Biochemist: Which surface of the target, a monooxygenase from Pseudomonadota, does this nanobody cover?

The target sequence is MHILVINFTAETTPEQFDDLVKEDAPVFAAIEGLIHKNFIFNHEEKTYGGVYMFESKAAVKAYMAGDVFKSVVENPEWSDHLVRHYEVHSEASDIQNKIKQSKT

The starting nanobody is QLQLVETGGGLVKPGGSLRLSCVVSGFPLELRPMAWVRQAPGKELEWVSDILPLLDDIYYADSVKGRFTISTDNAKNTLYLQMSSLKPEDTAVYYCARVITLGDDIKVYWGQGTQVTVSS

Here is the predicted structure of the unmutated complex.
């Protein structure tokens, strides 16, 4: 599994941001190889973005070649884009998840 | 305004070296798949190499592997192709290309190209 983190600065109100992410959220359900996206925000710092969990690094590559990614990183109303990627340490993540599940 | 400007072509003897450059404007090079493609006279386009710089994801065609090196300078928003051990069959117009997928469709942008001629 591979994580993509996108962060950017935007001038938006909390209400405008809420409307935007709710309108955009269904688009991400159709993205091949995307397991889920957390839409993230910090209104005080005016920083916004997403944490994307992909099935593979190849799925990240395909997303970064596509038009949805283009619209995010080339949006003229947003600035200071930061794009980072990470592999998931599967063994450690599985240990933590198994422990949490055993407590039900 | 989106532009791709290739430079560094020329006439070189077999076994020689050249470095091609592509200055990219209008988008951050690091975040996009970029390619070098070439076309010899009367031939089809050939995909030479590609890179997605953020992921350090690099491809070479078998015909150039071990002889050509693709790289970027993200601060200058510039794509490079270092060509070594050049052969007459490397003679072509070389294009810097940006690839965008639109659902099932692919759109490719390229510049005007730079001529490489490998001749005795």
């Amino acid at each position: 599994m591979h994580i993509l983190v996108i962060n950017f600065t935007a001038e938006t109100t909390p209400e405008q941001f809420d409307d935007l992410v709710k309108e955009d959220a269904p688009v991400f359900a159709a993205i091949e190889g995307l397991i889920h996206k957390n839409f993230i925000f910090n209104h005080e710092e005016k920083t916004y973005g997403g944490v994307y969990m992909f099935e593979s690094k190849a799925a990240v590559k395909a997303y970064m070649a596509g038009d949805v990614f283009k619209s995010v990183v080339e949006n003229p109303e947003w600035s200071d884009h930061l794009v980072r990627h990470y592999e998931v340490h599967s063994e450690a993540s599985d240990i933590q998840n198994k422990i949490k599940q055993s407590k039900t | 305004q989106l532009q791709l400007v290739e430079t560094g072509g020329g006439l070189v003897k077999p076994g020689g070296s050249l470095r091609l450059s592509c200055v990219v404007s209008g988008f951050p090079l690091e975040l996009r798949p970029m390619a070098w493609v070439r076309q010899a006279p009367g031939k089809e386009l050939e995909w030479v190499s590609d890179i997605l710089p953020l992921l350090d994801d690099i491809y070479y065609a078998d015909s150039v592997k071990g002889r050509f090196t693709i790289s970027t300078d993200n601060a200058k928003n510039t794509l490079y192709l270092q060509m070594s051990s050049l052969k007459p069959e490397d003679t072509a117009v070389y294009y810097c290309a940006r690839v965008i997928t639109l659902g099932d469709d692919i759109k490719v942008y390229w510049g005007q190209g730079t001529q490489v001629t490998v001749s005795s």

Structural biologist: It covers a mostly helical stretch from target Lys57 to Glu74, plus strand residues Val83 and His85. Numbering is sequential along each chain, not an antibody scheme. All structures and binding effects here are computed, not measured.

Biochemist: Which binds more strongly, Arg98His in CDR3 or the starting nanobody?

Structural biologist: The mutant is predicted to, and becomes the current lead. Arg98 forms a salt bridge with target Glu74, whereas histidine makes no stable contact, and binder Arg32 also loses its bridge to Glu74. These losses don't explain the gain.

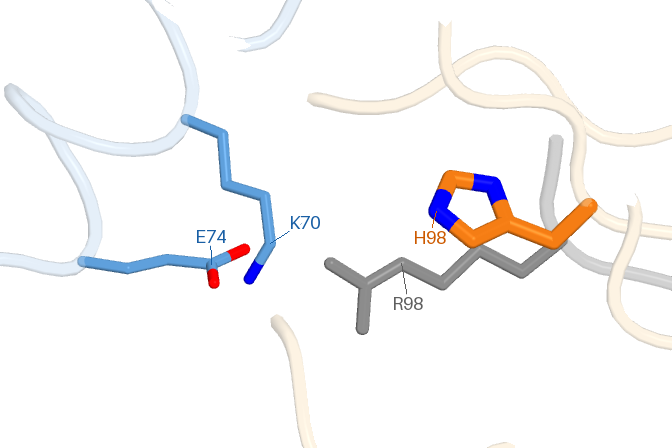
Arg98His, with the old side chain gray, the new one orange, and target Lys70 and Glu74 blue. Here and below, any dashes link polar atoms that lie close in one sampled model; the text goes by what most predictions agree on, which may be fewer bonds.

Biochemist: Could Leu55Glu in CDR2 boost binding?

Structural biologist: No, predicted binding falls sharply. Leucine lies against target Lys57, Val60, Lys61, Met64 and His85, and its backbone hydrogen-bonds to Lys57. The mutant cannot be placed reliably, plausibly because this patch needs a nonpolar partner.

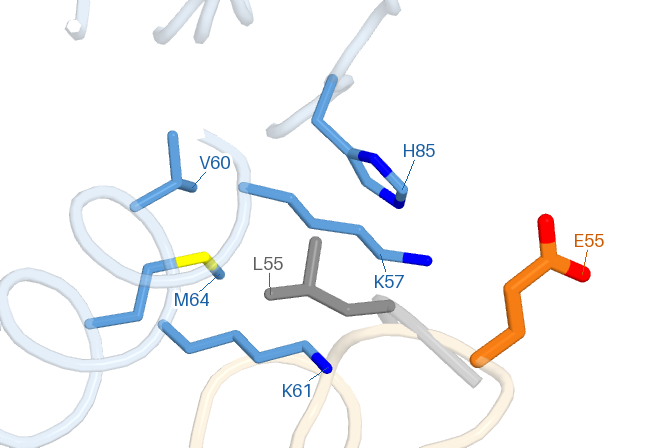
Leu55Glu with target Lys57, Val60, Lys61, Met64 and His85.

Biochemist: Which way does affinity move with Leu55Ile?

Structural biologist: Steeply downward in the prediction, again without a dependable binding mode. Isoleucine is similarly hydrophobic but branches nearer the backbone, so shape seems to matter too.

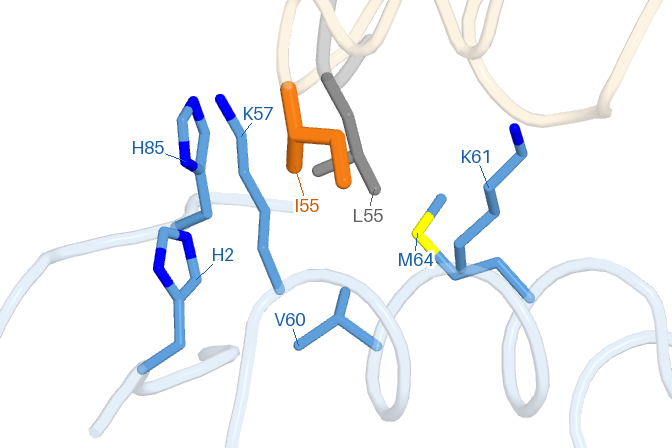
Leu55Ile with target Lys57, Val60, Lys61, Met64 and His85.

Biochemist: Does Arg32Tyr in CDR1 weaken or strengthen the grip?

Structural biologist: It strengthens the modelled grip and joins the current lead. Arginine hydrogen-bonds to the backbone of target Met64 and Ala65. Tyrosine instead rests against target Phe69, Lys70, Val73 and Glu74, hydrogen-bonding to the last, while binder Ile100 gains contact with target Asp67. A ring with a polar tip probably suits this mixed surface.

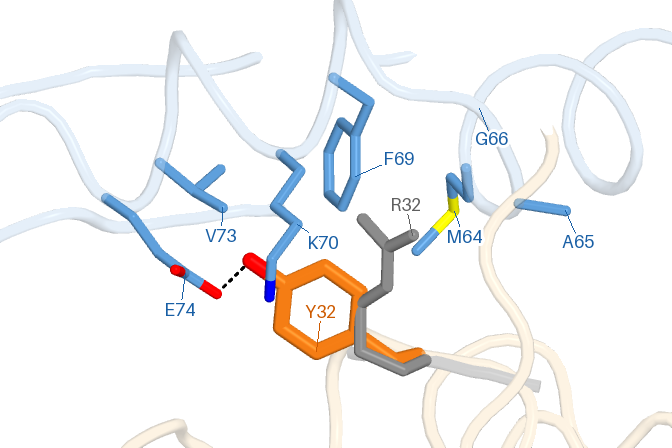
Arg32Tyr with target Met64, Ala65, Phe69, Lys70, Val73 and Glu74.

Biochemist: Is Lys107Arg in CDR3 likely to strengthen binding?

Structural biologist: No, it is predicted to be neutral and isn't kept. Neither side chain steadily engages the target in this background.

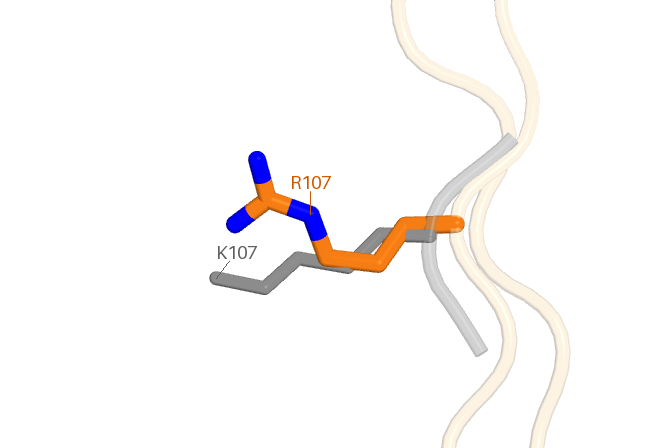
Lys107Arg, with no target residue near enough to draw.

Biochemist: How does the reversal His98Arg rank against the current lead?

Structural biologist: They look equivalent in the prediction, so histidine stays. A glancing contact with target Lys70 gives way to the Glu74 salt bridge, while binder Ile100 leaves target Asp67. Histidine's earlier advantage may have depended on having arginine at binder position 32.

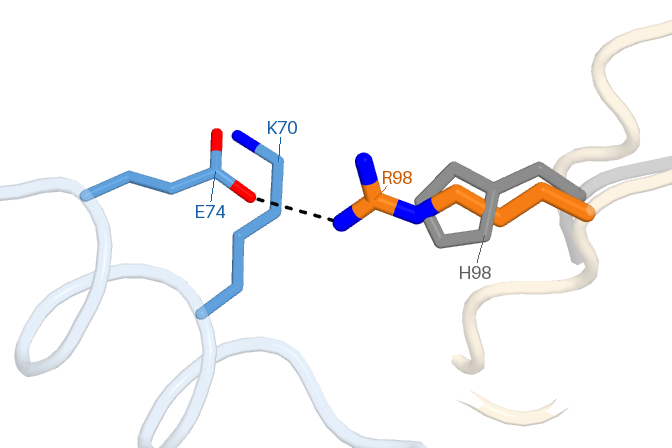
His98Arg with target Lys70 and Glu74.

Biochemist: Could Leu102Arg in CDR3 improve binding?

Structural biologist: No, computed binding stays level, and leucine remains. Both side chains lean on target Asp67, and arginine forms no salt bridge despite its complementary charge.

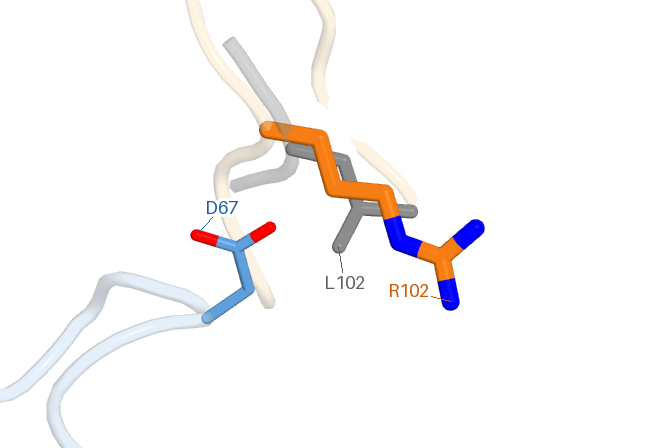
Leu102Arg with target Asp67.

Biochemist: Where does Phe27Arg in CDR1 take affinity?

Structural biologist: Downward, the prediction says. Phenylalanine only grazes target Glu74. Arginine forms a salt bridge there but approaches the positive charge of target Lys70. Binder Tyr32 also loses target Phe69 and Lys70, and binder Ile100 loses target Asp67. Repulsion and lost packing probably outweigh the bridge.

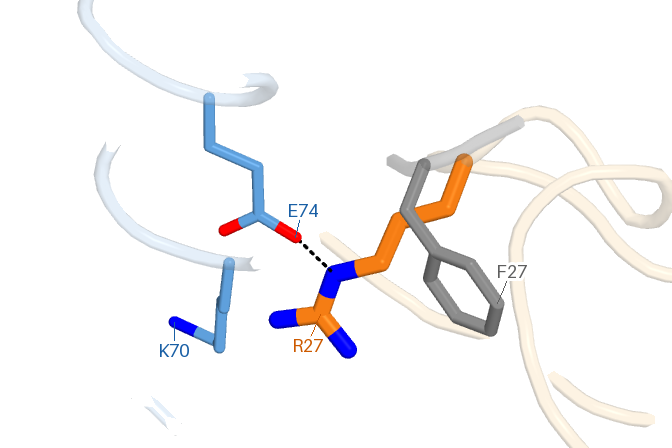
Phe27Arg with target Lys70 and Glu74.

Biochemist: Does Tyr32Leu loosen or tighten the grip?

Structural biologist: It loosens the predicted grip. Leucine retains neither tyrosine's packing nor its hydrogen bond to target Glu74. Binder Phe27 settles against target Val73 and Glu74, but binder Leu31 loses Val73. Hydrophobicity alone apparently cannot replace tyrosine's reach and hydroxyl.

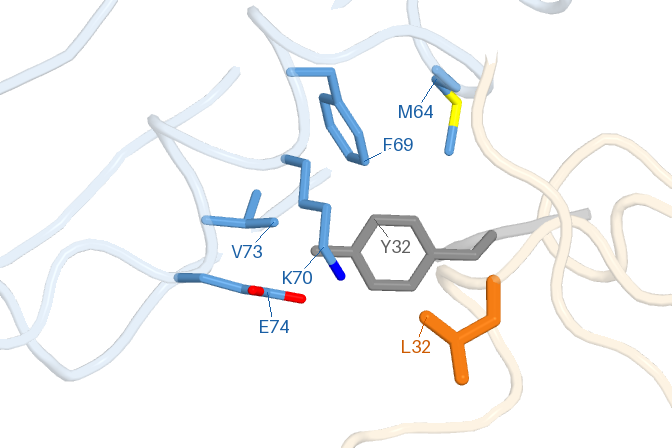
Tyr32Leu with target Phe69, Lys70, Val73 and Glu74.

Biochemist: Are Tyr32Arg, Leu55Asp, Asp57Ser and His98Arg together likely to strengthen binding?

Structural biologist: No, expected binding is far weaker, with no trustworthy arrangement of the complex. The mutant gives up the tyrosine ring, the leucine, and binder Asp57's salt bridge to target Lys61. Aspartate at 55 is suspect, given glutamate's result, but no replacement is isolated here.

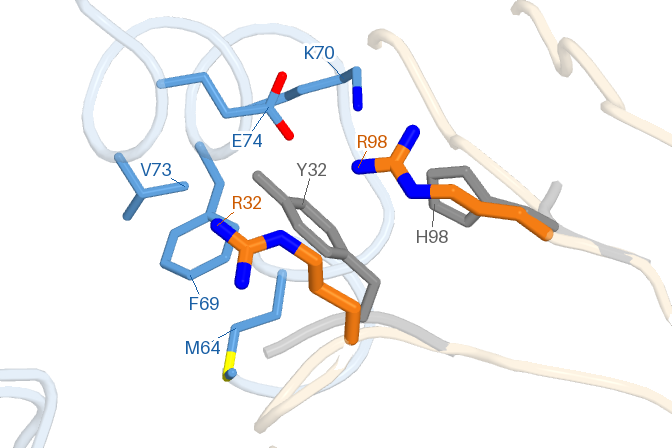
Tyr32Arg and His98Arg, overlaid on the earlier design's pose, with target Phe69, Lys70, Val73 and Glu74.

Biochemist: Which binds more strongly, the current lead or a mutant with His98Arg, Thr101Ala, Leu102Asn and Lys107Arg?

Structural biologist: The mutant is predicted to be stronger, and all four replacements enter the current lead. Arg98 bridges to target Glu74. Asn102 adds hydrogen bonds to the side chain and backbone of target Asp67, where leucine only packed, and Arg107 now forms a salt bridge with that aspartate. Ala101 keeps the backbone-to-backbone bond with target Ala65 but loses threonine's other hydrogen bonds. Binder Pro28 gains target Val73, while binder Ile100 leaves Asp67.

Both arginine replacements were neutral alone, so the polar network around target Asp67 may be cooperative, though no single change can take the credit.

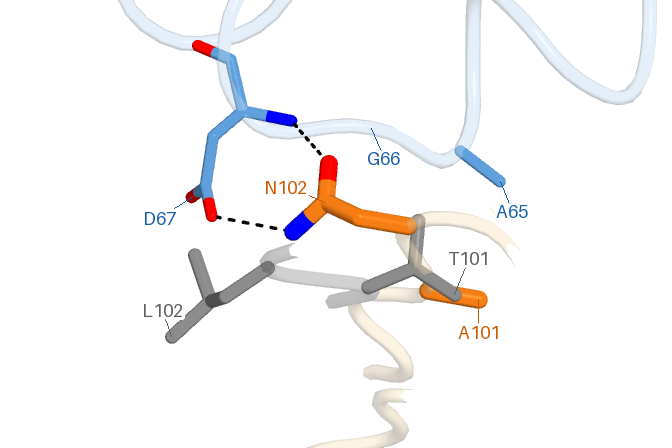
Thr101Ala and Leu102Asn with target Ala65, Gly66 and Asp67.

Biochemist: Could Ile100Leu in CDR3 boost binding?

Structural biologist: No, it reduces predicted binding. Both isomers sit against target Lys70, so the contacts leave the difference unexplained.

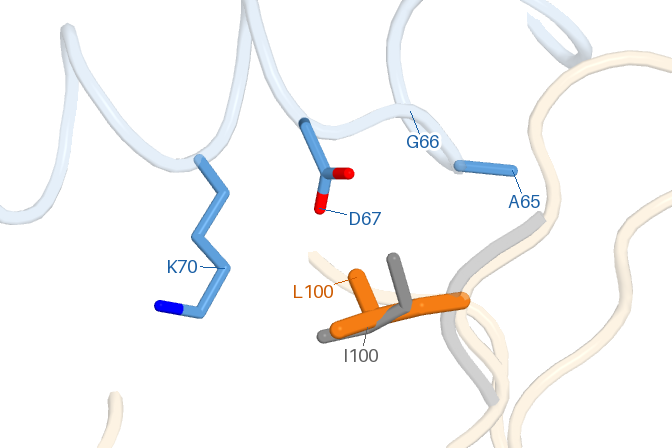
Ile100Leu with target Ala65, Gly66, Asp67 and Lys70.

Biochemist: Which way does affinity move with Tyr32Leu, Pro33Phe, Leu52Ile and Leu55Val?

Structural biologist: Far downward, as modelled. Leu32 merely brushes target Glu74, and Val55 stops packing against target Lys57 and Val60, though its backbone hydrogen bond survives. Phe33 retains target Ala65, and Ile52 retains target Lys61 and Met64. Losses at 32 and 55 fit the single mutants, but their shares can't be separated.

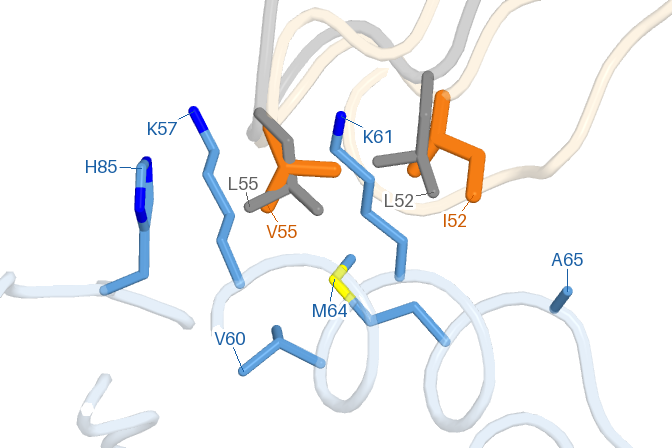
Leu55Val and Leu52Ile with target Lys57, Val60, Lys61, Met64 and His85.

Biochemist: Does Leu31Val in CDR1 weaken or strengthen the grip?

Structural biologist: Neither, the computed grip is essentially unchanged, and leucine stays. The shorter valine keeps target Phe69 and Val83 but misses Val73, suggesting that this particular contact is dispensable.

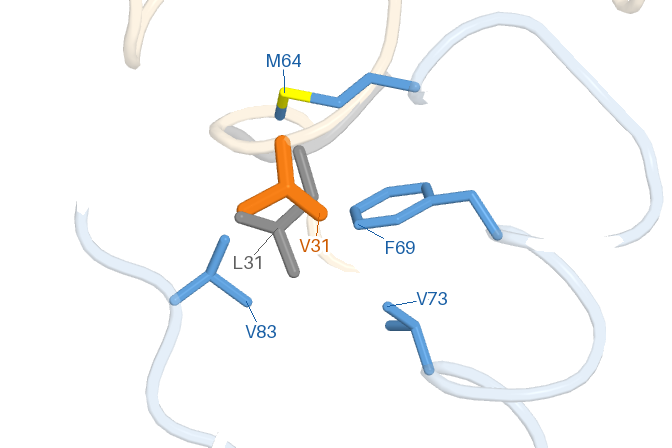
Leu31Val with target Phe69, Val73 and Val83.

Biochemist: Are Asp57Ser, Ile100Ser, Asn102Thr and Arg107Lys likely to help together?

Structural biologist: No, predicted binding is much weaker, and the nanobody's placement becomes uncertain. The original residues engage target Lys61, Lys70 and Asp67, so several supports may be disturbed at once.

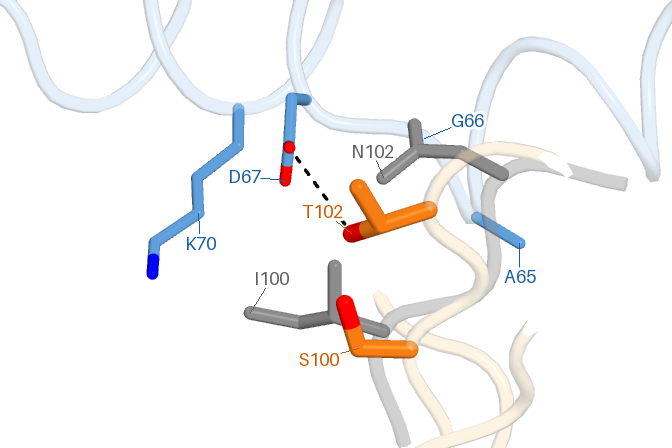
Asn102Thr and Ile100Ser with target Ala65, Gly66, Asp67 and Lys70.

Biochemist: How does Arg107Asn rank against the current lead?

Structural biologist: The current lead is predicted to bind far more strongly. Short, neutral asparagine loses the salt bridge to target Asp67, and binder Pro28 slips off target Val73. Arginine here seems important once the surrounding CDR3 lets it reach that aspartate.

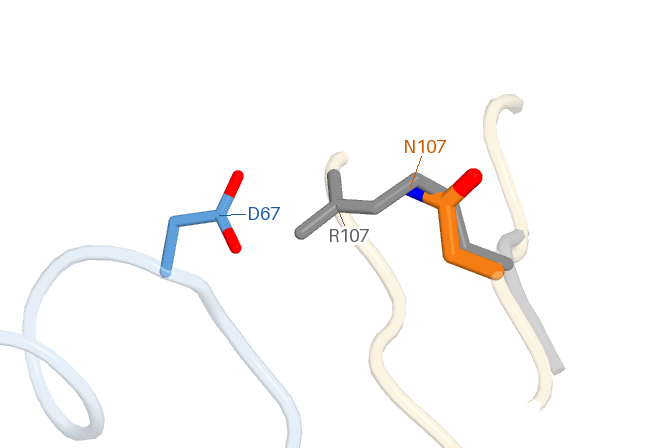
Arg107Asn with target Asp67.

Biochemist: Could Gly26Asn, Leu31Val, Val99Ile and Ile100Arg together boost binding?

Structural biologist: No, modelled binding drops heavily. Position 26 still makes no stable contact, 99 still skims target Ala65, and Val31 again misses target Val73. Arg100 bridges to target Asp67 but brings positive charge beside target Lys70. Meanwhile, binder Arg107, Tyr32 and Pro28 lose target Asp67, Lys70 and Val73, respectively. The two arginines may compete, though this mutant doesn't isolate that effect.

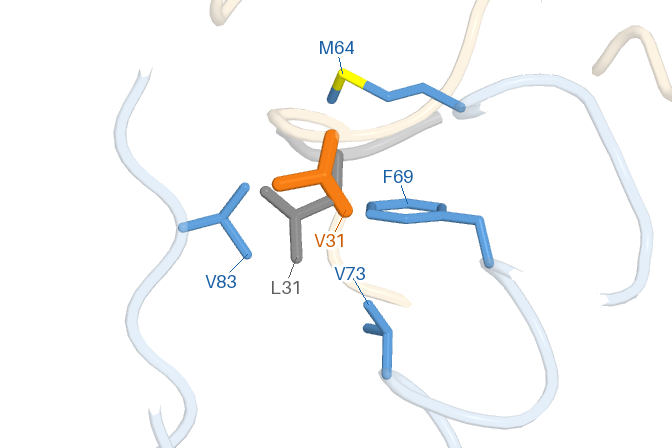
Leu31Val with target Met64, Phe69, Val73 and Val83.

Biochemist: In which direction does Arg98Lys move affinity?

Structural biologist: Sharply downward, by prediction. Lysine preserves the salt bridge with target Glu74, but binder Pro28 loses target Val73 and binder Tyr32 loses target Phe69. Position 98 may influence how CDR1 sits, although the contacts hardly explain so large a drop.

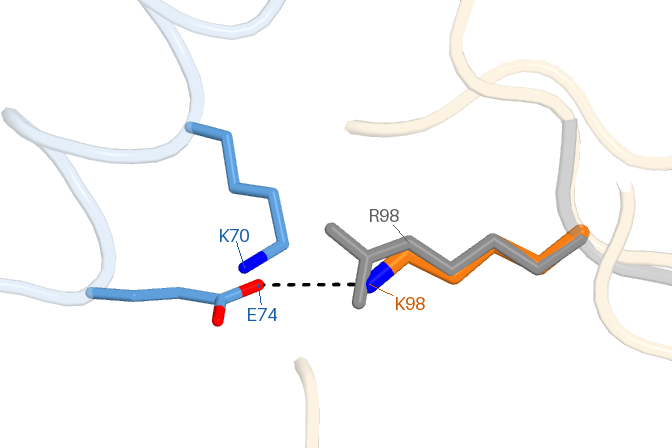
Arg98Lys with target Lys70 and Glu74.

Biochemist: Does Leu52Trp in CDR2 weaken or strengthen the hold?

Structural biologist: It greatly weakens the predicted hold. Leucine fits against target Lys61 and Met64, whereas the mutant finds no reliable orientation. Tryptophan is probably too bulky there.

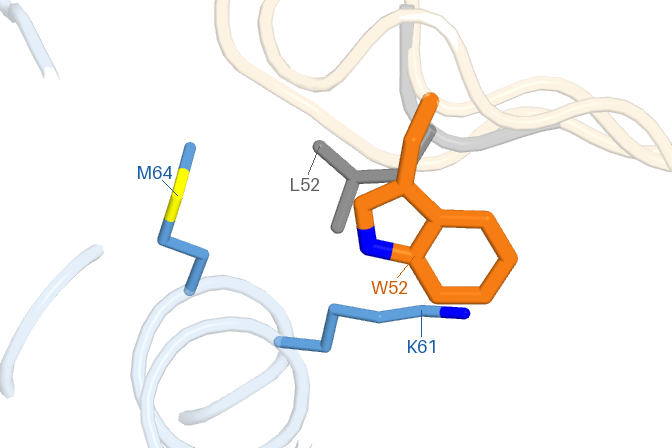
Leu52Trp with target Lys61 and Met64.

Biochemist: Which design ranks best overall?

Structural biologist: The one carrying Arg32Tyr, Thr101Ala, Leu102Asn and Lys107Arg, with Arg98 as at the start. It is predicted to bind far better than the starting nanobody, with a confidently modelled interface.

Its sequence is QLQLVETGGGLVKPGGSLRLSCVVSGFPLELYPMAWVRQAPGKELEWVSDILPLLDDIYYADSVKGRFTISTDNAKNTLYLQMSSLKPEDTAVYYCARVIANGDDIRVYWGQGTQVTVSS

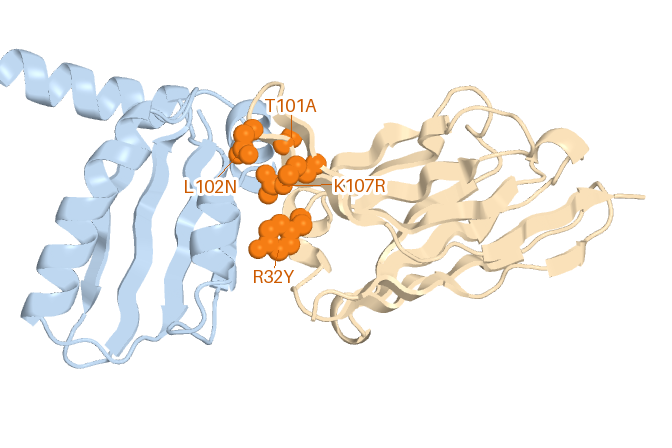
The final complex, with the target pale blue, the binder pale orange, and side chains differing from the start as orange spheres.

Biochemist: What does this target want from a binder?

Structural biologist: The predictions favor closely fitted hydrophobic side chains in CDR2. Binder Leu52 and Leu55 cover the area around target Lys61 and Met64. Binder Leu54 adds contacts with target Met64, Val83 and His85, and binder Asp57 pairs with Lys61, though neither is varied alone. In CDR1, they favor tyrosine at 32 against the target helix from Phe69 to Glu74, with leucine or valine at 31.

In CDR3, they favor isoleucine at 100 against target Lys70, a backbone hydrogen bond from 101 to target Ala65, and a combination of polar partners for the target's acids: Arg98 for Glu74, and Asn102 with Arg107 for Asp67.

They disfavor acidic or beta-branched residues at binder position 55, great bulk at 52, and added positive charge beside target Lys70. Even conservative replacements such as Ile100Leu and Arg98Lys cost predicted affinity, so matching charge or hydrophobicity appears insufficient without matching shape.